Scientist: The target is a DUF86 domain-containing protein from Faecalibacillus intestinalis, with this sequence: MKKIINDDKVLYKMVEYIKDVKEYTFDCNKEEFLEDKKTQDATVKKIELLGEMVSRLSDGFKLEHNEIQWREIKGLRNVAVHQYDSVSMEDIWDMVQEDVPTLNSALCKILEQEYEYDMRECK

The starting binder is a nanobody, numbered sequentially along its chain: EVKLVESGGGLVQPGGSLRLSCAASGSTFSIPRMGWYRQTPGKQRDLVADITFFGVADYGDSVKGRFTISRDNTKNTVYLQMNSLKPEDTAVYYCYGRSGGSPPYWGQGTQVTVSS

Structure prediction before any mutation:
């Protein structure tokens, strides 16, 4: 049977969650983020959803794209929930500044190059 | 204060393999970017590989395809699997970690020697 998993649609959904994180934090600095519980909660939720989406990617796709260690992204579904006591909002802010843009670039590159999506606004 | 401790260096023959480890300890739970630089005498440190907390890896051109970086966020540890080692891979390998625009944390370095 041909592939019944739509890896490109899973990736696109992950890019949409990243876009939400960027929009939530667009106009705030670190100090504002650390004092804004609503934005914190919304950001953490989207990071957890990124982790959930990894389970929907095919094994073949993940092996083909081993420049991404998918296990660590999958772990995000549990890290924010089980590690709230050990994960600070400073850690979440650092993820937003470093990890979110880097993952975005990697996913958009795949969507553009392998699936011919128009990702010119993916930045 | 964050401390980075490397292990796994040593002497190996050409074509052999080594696995380096670097564990982070201290006050921070996550270091957004961790990885390895290497340095030979009289030269600056060159990027070998790094990996983000979300698991996106990047490699120097000379090691791509031979080295694999990985991390275990539950242990705050990064690993470098070095295969098909060549004499030109001989260097001191430094673990590093950084977030955003902050200065990086550096380990003490571990010697890797590839020689017959």

How does it sit?

Colleague: Every structure and binding effect here is a model's prediction, with no assay behind it. The binder's CDR2 lies against a helical surface that includes Leu76, Met95, Asp99 and Leu103, and its backbone hydrogen-bonds to a target loop at Glu67 and Gln69. CDR1 reaches the target's Val87, Asp94 and Glu98, while the framework meets Gln69, Arg71 and Glu72.

Scientist: What does Pro32→Tyr do in the binder's CDR1?

Colleague: It is predicted to leave binding about the same, so the starting design remains the parent. Proline rests against the target's Asp94 and Glu98, whereas tyrosine finds no lasting partner. The proline's contacts therefore seem dispensable.

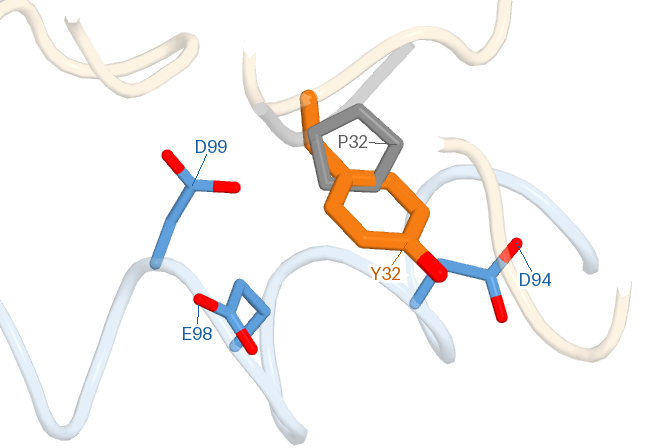
Pro32→Tyr near the target's Asp94, Glu98 and Asp99, with the old side chain gray, the new one orange and target residues blue. Each close-up shows one of several predicted models, with close polar atoms joined by dashes; the description keeps to bonds found in a majority of the models.

Scientist: And Arg33→Tyr, next door?

Colleague: That is predicted to weaken binding greatly. Arginine forms a salt bridge with the target's Glu98, and with tyrosine the model cannot place the binder reliably. A neutral ring probably cannot replace a positive charge beside this acidic helix.

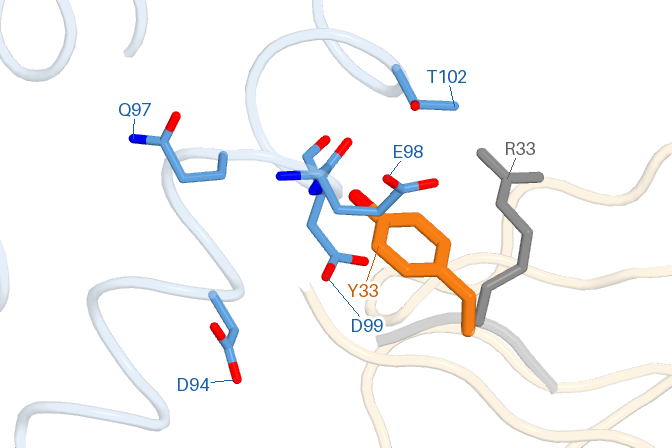
Arg33→Tyr laid onto the parent's pose, near the target's Asp94, Glu98 and Asp99.

Scientist: How about Phe54→Lys in CDR2?

Colleague: The variant is far inferior by the score, and its binding pose is uncertain. Phenylalanine nestles among the target's Leu76, Met95, Val100 and Leu103, touching Asp99 and hydrogen-bonding to it through the backbone. Lysine would put a charge in a largely hydrophobic pocket, which is likely costly.

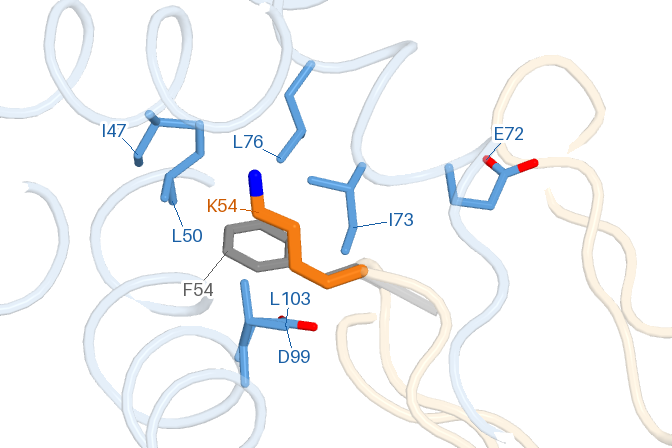
Phe54→Lys laid onto the parent's pose, among the target's Ile47, Leu76, Asp99 and Leu103.

Scientist: What happens with Phe53→Asn?

Colleague: It is much less likely to bind, by the model. This phenylalanine covers the target's Leu76 and Met95, and its backbone also bonds to Asp99. With asparagine, no dependable pose emerges. A short polar side chain presumably covers those greasy residues poorly.

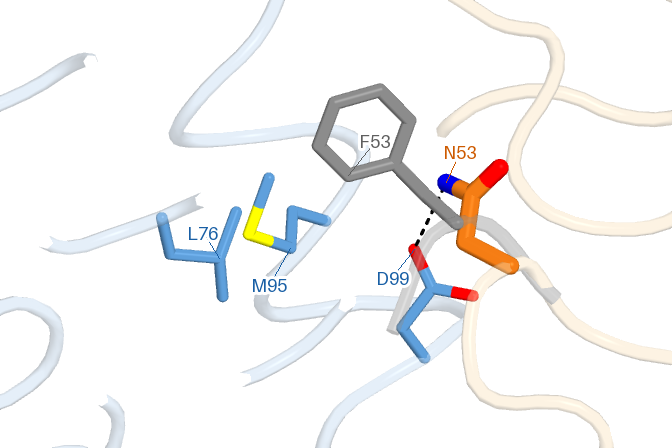
Phe53→Asn with the target's Leu76, Met95 and Asp99.

Scientist: Staying in CDR2, what about Val56→Leu?

Colleague: The substitution is predicted to impair binding severely. Valine sits against the target's Thr102 and Leu103, while the leucine variant has no well-defined placement. Both are hydrophobic, so I suspect shape: leucine is longer and branches farther from the backbone.

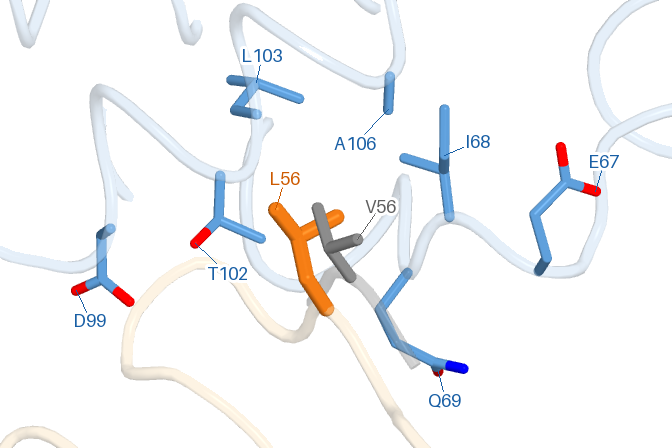
Val56→Leu beside the target's Thr102, Leu103 and Ala106.

Scientist: How does Gly100→Asn fare in CDR3?

Colleague: It is inferior by the score. Glycine only grazes the target's Glu98. Asparagine reaches the target's Gln97, and the binder's Phe29 picks up Ser86. Those added contacts don't explain the decline, though the loop may need glycine's flexibility.

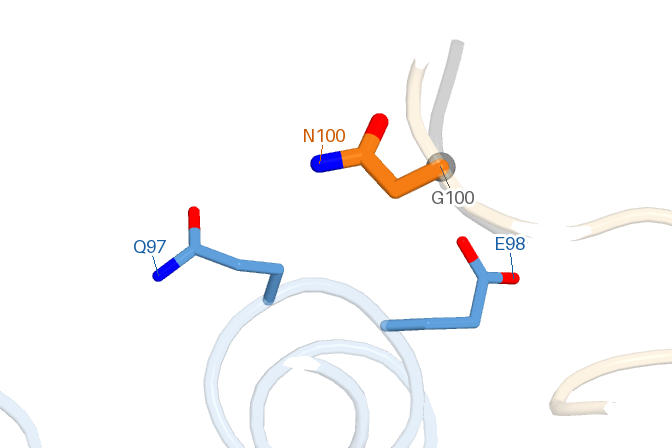
Gly100→Asn near the target's Gln97 and Glu98.

Scientist: Back in CDR1, what does Thr28→Ala do?

Colleague: By the model, the variant is about as likely to bind as the parent, which stays. Threonine just brushes the target's Asp91, and alanine makes no consistent contact. Elsewhere, the binder's Asp72 no longer sits close to the like-charged Glu72 of the target, without evident benefit.

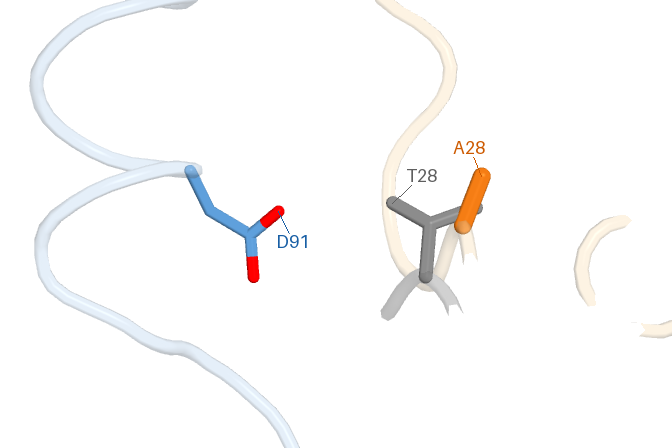
Thr28→Ala near the target's Asp91.

Scientist: And Phe29→Leu?

Colleague: The two designs are roughly level by the score, so the parent is kept. Phenylalanine leans on the target's Gln83 and Val87, while leucine merely skims Asp91. The ring's contacts apparently contribute little.

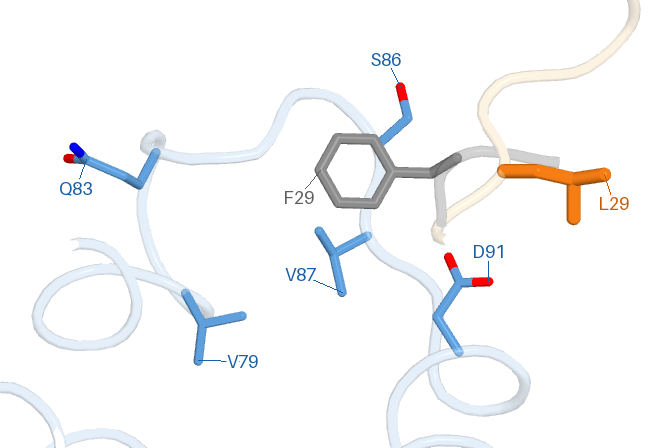
Phe29→Leu with the target's Gln83, Val87 and Asp91.

Scientist: What about Thr28→Leu?

Colleague: This one is predicted to weaken binding sharply. Threonine's faint contact with the target's Asp91 disappears, and the binder's Pro32 loses touch with Glu98. Alanine also gives up the Asp91 contact without harm, so that loss is an unlikely cause. The bulkier leucine may disturb CDR1, but the contacts leave the size of the drop unexplained.

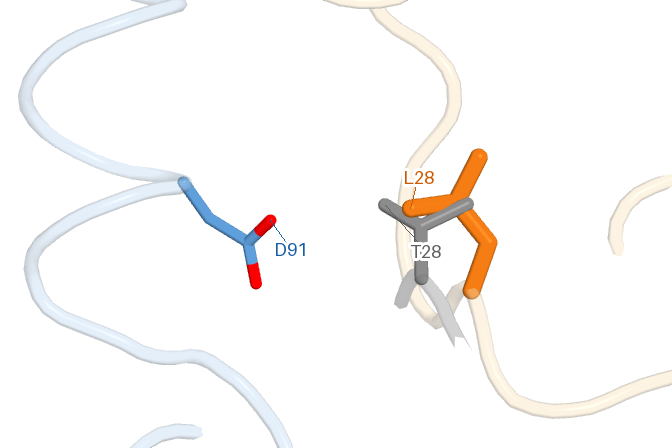
Thr28→Leu near the target's Asp91.

Scientist: How does Pro32→Ile compare?

Colleague: It is predicted to strengthen binding, and this variant becomes the parent. Isoleucine keeps proline's contacts with the target's Asp94 and Glu98 and adds Met95. The binder's Ser30 also gains a hydrogen bond to Asp91. A branched aliphatic side chain seems able to reach the methionine in a way that neither proline nor tyrosine does.

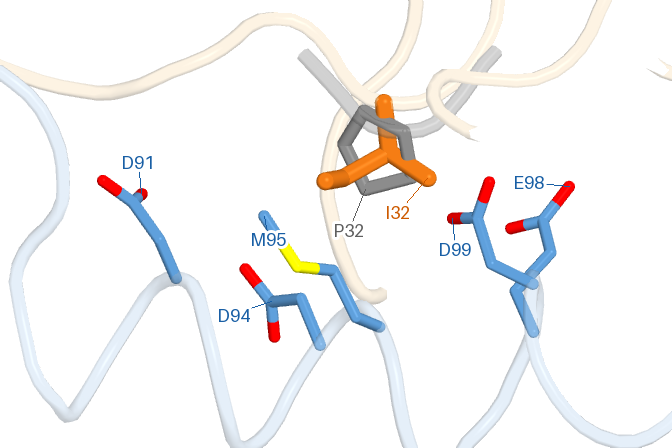
Pro32→Ile with the target's Asp91, Asp94, Met95 and Glu98.

Scientist: On that parent, what does Ile51→Leu do in CDR2?

Colleague: The variant is less likely to bind, by the model. Isoleucine lies against the target's Gln69, but leucine hardly reaches it, and the hydrogen bond from the binder's Ser30 to Asp91 goes. These side chains are isomers, so the position of the branch probably matters.

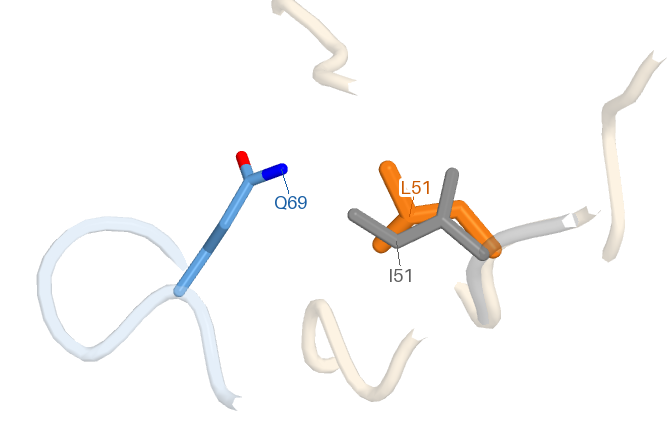
Ile51→Leu beside the target's Gln69.

Scientist: And Phe54→Val?

Colleague: It is far inferior by the score, and the model settles on no convincing pose. Valine is hydrophobic, but probably too short to span the target's Leu76, Met95, Val100 and Leu103 as the ring does. Together with lysine, this suggests the pocket needs both bulk and nonpolar character.

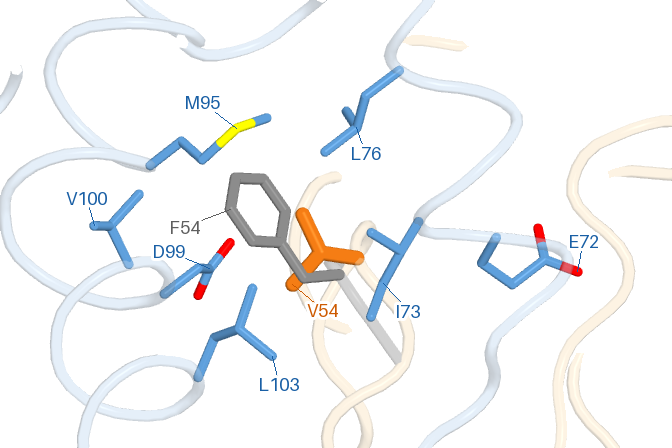
Phe54→Val among the target's Leu76, Met95, Val100 and Leu103.

Scientist: What comes of Phe53→Arg?

Colleague: That is predicted to impair binding. Arginine trades the ring's contacts with the target's Leu76 and Met95 for packing and a salt bridge with Asp99. The binder's Phe29 gains Val87 and Met95, but Ser30 and Thr52 lose their hydrogen bonds to Asp91 and Asp99, and Ile32 loses Asp94. The salt bridge may be why arginine keeps a pose where asparagine does not, yet both suggest that hydrophobic cover is preferable.

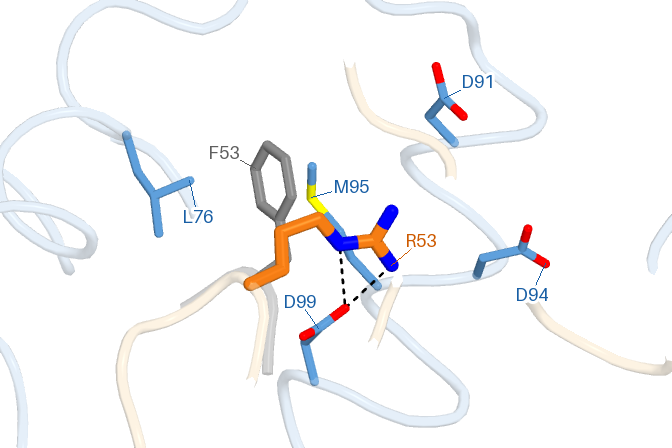
Phe53→Arg with the target's Leu76, Met95 and Asp99.

Scientist: What about Phe54→Tyr?

Colleague: By the model, it is much less likely to bind, and its placement is unreliable. Tyrosine keeps the ring that fits between the target's Leu76 and Val100, but adds a hydroxyl. The pocket may lack room or a hydrogen-bond partner for that group. With lysine and valine, this points to a close match for phenylalanine in size and polarity.

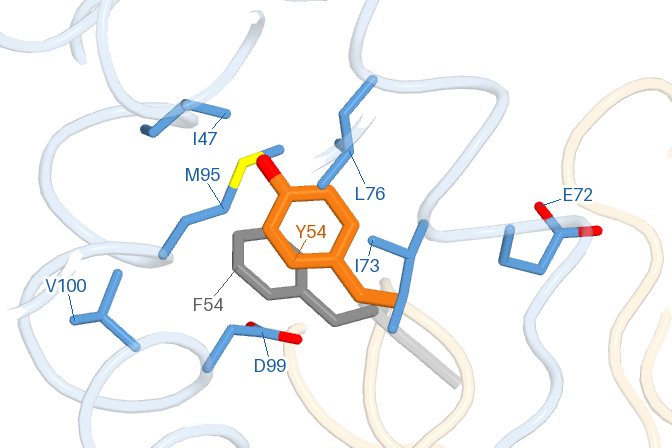
Phe54→Tyr laid onto the parent's pose, among the target's Ile47, Ile73, Leu76 and Val100.

Scientist: And its neighbor, Gly55→Leu?

Colleague: Leucine is predicted to weaken binding greatly. Glycine's backbone hydrogen-bonds to the backbone of the target's Gln69, and the variant yields no trustworthy pose. A side chain could crowd that close approach, or the CDR2 turn may need angles that glycine adopts most easily.

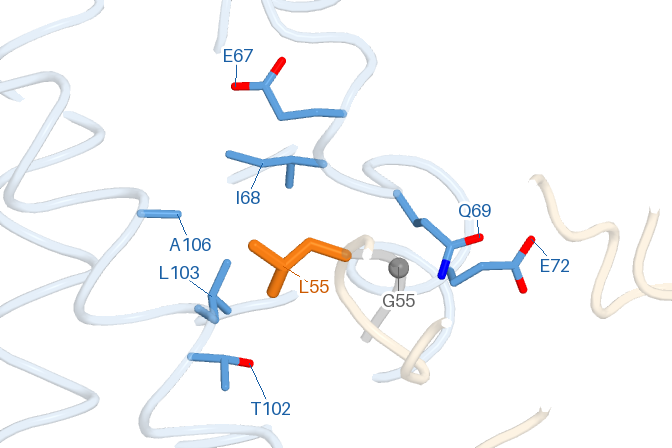
Gly55→Leu near the target's Ile68, Gln69 and Glu72.

Scientist: How does the binder's Arg98→Gln fare in CDR3?

Colleague: It is inferior by the score. In the parent, this arginine forms a salt bridge with the target's Glu98. Glutamine holds no stable contact, and the binder's Ser30 loses its hydrogen bond to Asp91. As with Arg33, positive charge seems valuable opposite this glutamate.

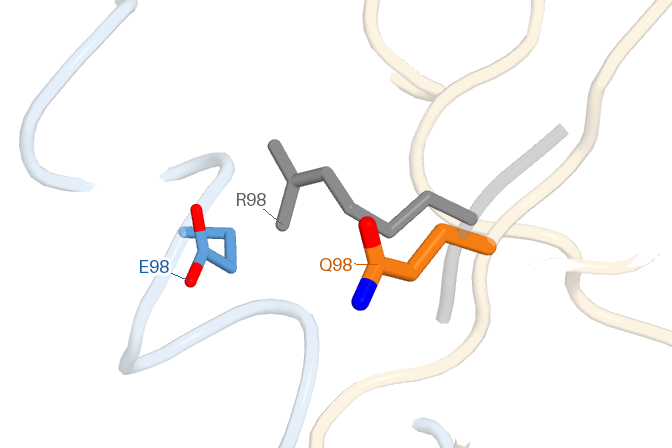
Arg98→Gln beside the target's Glu98.

Scientist: What does Ala57→Lys do in CDR2?

Colleague: It is predicted to improve binding, so it joins Ile32 in the new parent. Lysine retains alanine's backbone pairing with the target's Glu67, adds a hydrogen bond to the backbone of Asn66, and lies along Glu67 and Gln69. Its length and polar tip seem to suit this loop. Elsewhere, the binder's Ser30 loses a hydrogen bond to Asp91, while its Asp72 is no longer close to the target's Glu72, which may ease repulsion.

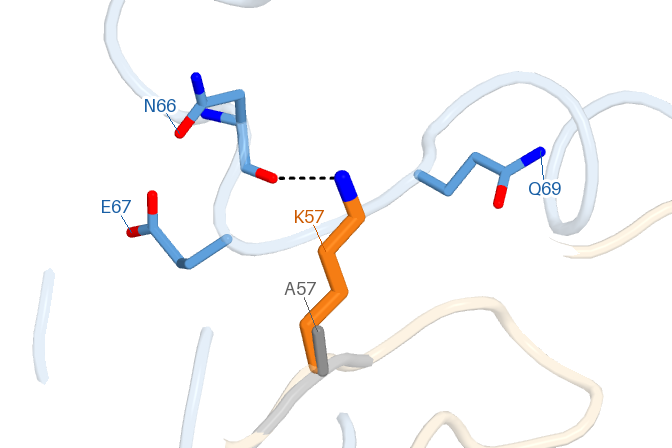
Ala57→Lys with the target's Asn66, Glu67 and Gln69.

Scientist: And Ser30→Ile in CDR1?

Colleague: The variant is superior by the score and is carried forward. Serine still has a backbone hydrogen bond to the target's Asp91. Isoleucine preserves it and adds side-chain contact with Val87 and Asp91. That extra nonpolar packing plausibly outweighs a contact lost between the binder's Arg71 and the target's Glu72.

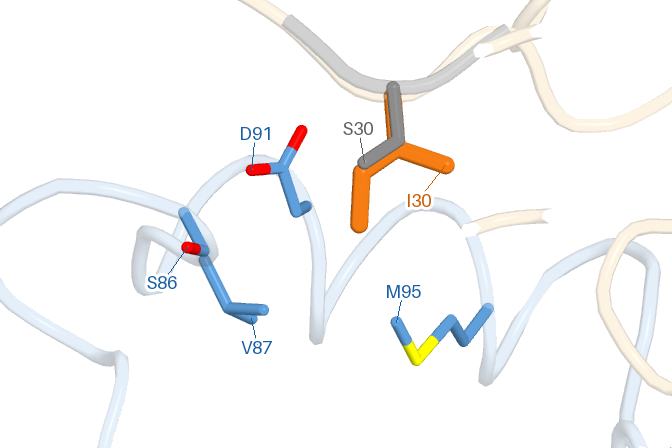
Ser30→Ile with the target's Val87, Asp91 and Met95.

Scientist: Which design is best overall?

Colleague: The one combining Ser30→Ile, Pro32→Ile and Ala57→Lys. It is far superior to the start by the score, and the model is confident of its interface. Its sequence is: EVKLVESGGGLVQPGGSLRLSCAASGSTFIIIRMGWYRQTPGKQRDLVADITFFGVKDYGDSVKGRFTISRDNTKNTVYLQMNSLKPEDTAVYYCYGRSGGSPPYWGQGTQVTVSS

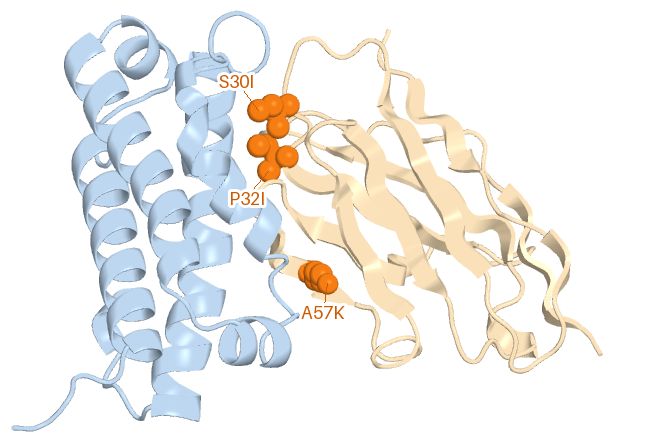
The final complex, with the target pale blue, the binder pale orange and side chains that differ from the start as orange spheres.

Scientist: So what does this target want from a binder?

Colleague: The predictions favor a closely fitted CDR2. That means phenylalanine at binder position 54 for the pocket around the target's Leu76, Met95, Val100 and Leu103, and another at 53 over Leu76 and Met95. Around them, they favor isoleucine at 51, glycine at 55 and valine at 56. The backbone bonds to the target's Glu67, Gln69 and Asp99 persist in the best design, as do the hydrogen bonds from the binder's Thr52 to Asp99 and Asn73 to Glu72, although those two positions are untested.

Beyond that core, the model prefers arginines at binder positions 33 and 98 facing the target's Glu98, isoleucines at 30 and 32 reaching Val87 and Met95, and lysine at 57 along the Asn66 loop.

It disfavors charge, a hydroxyl or a small side chain at 54, polar replacements at 53, and removal of either arginine's charge. Leucine at 28, 51, 55 or 56 and asparagine at 100 are also best avoided. Here, even a conservative substitution can be predicted to weaken binding, and a new contact is no guarantee of a gain.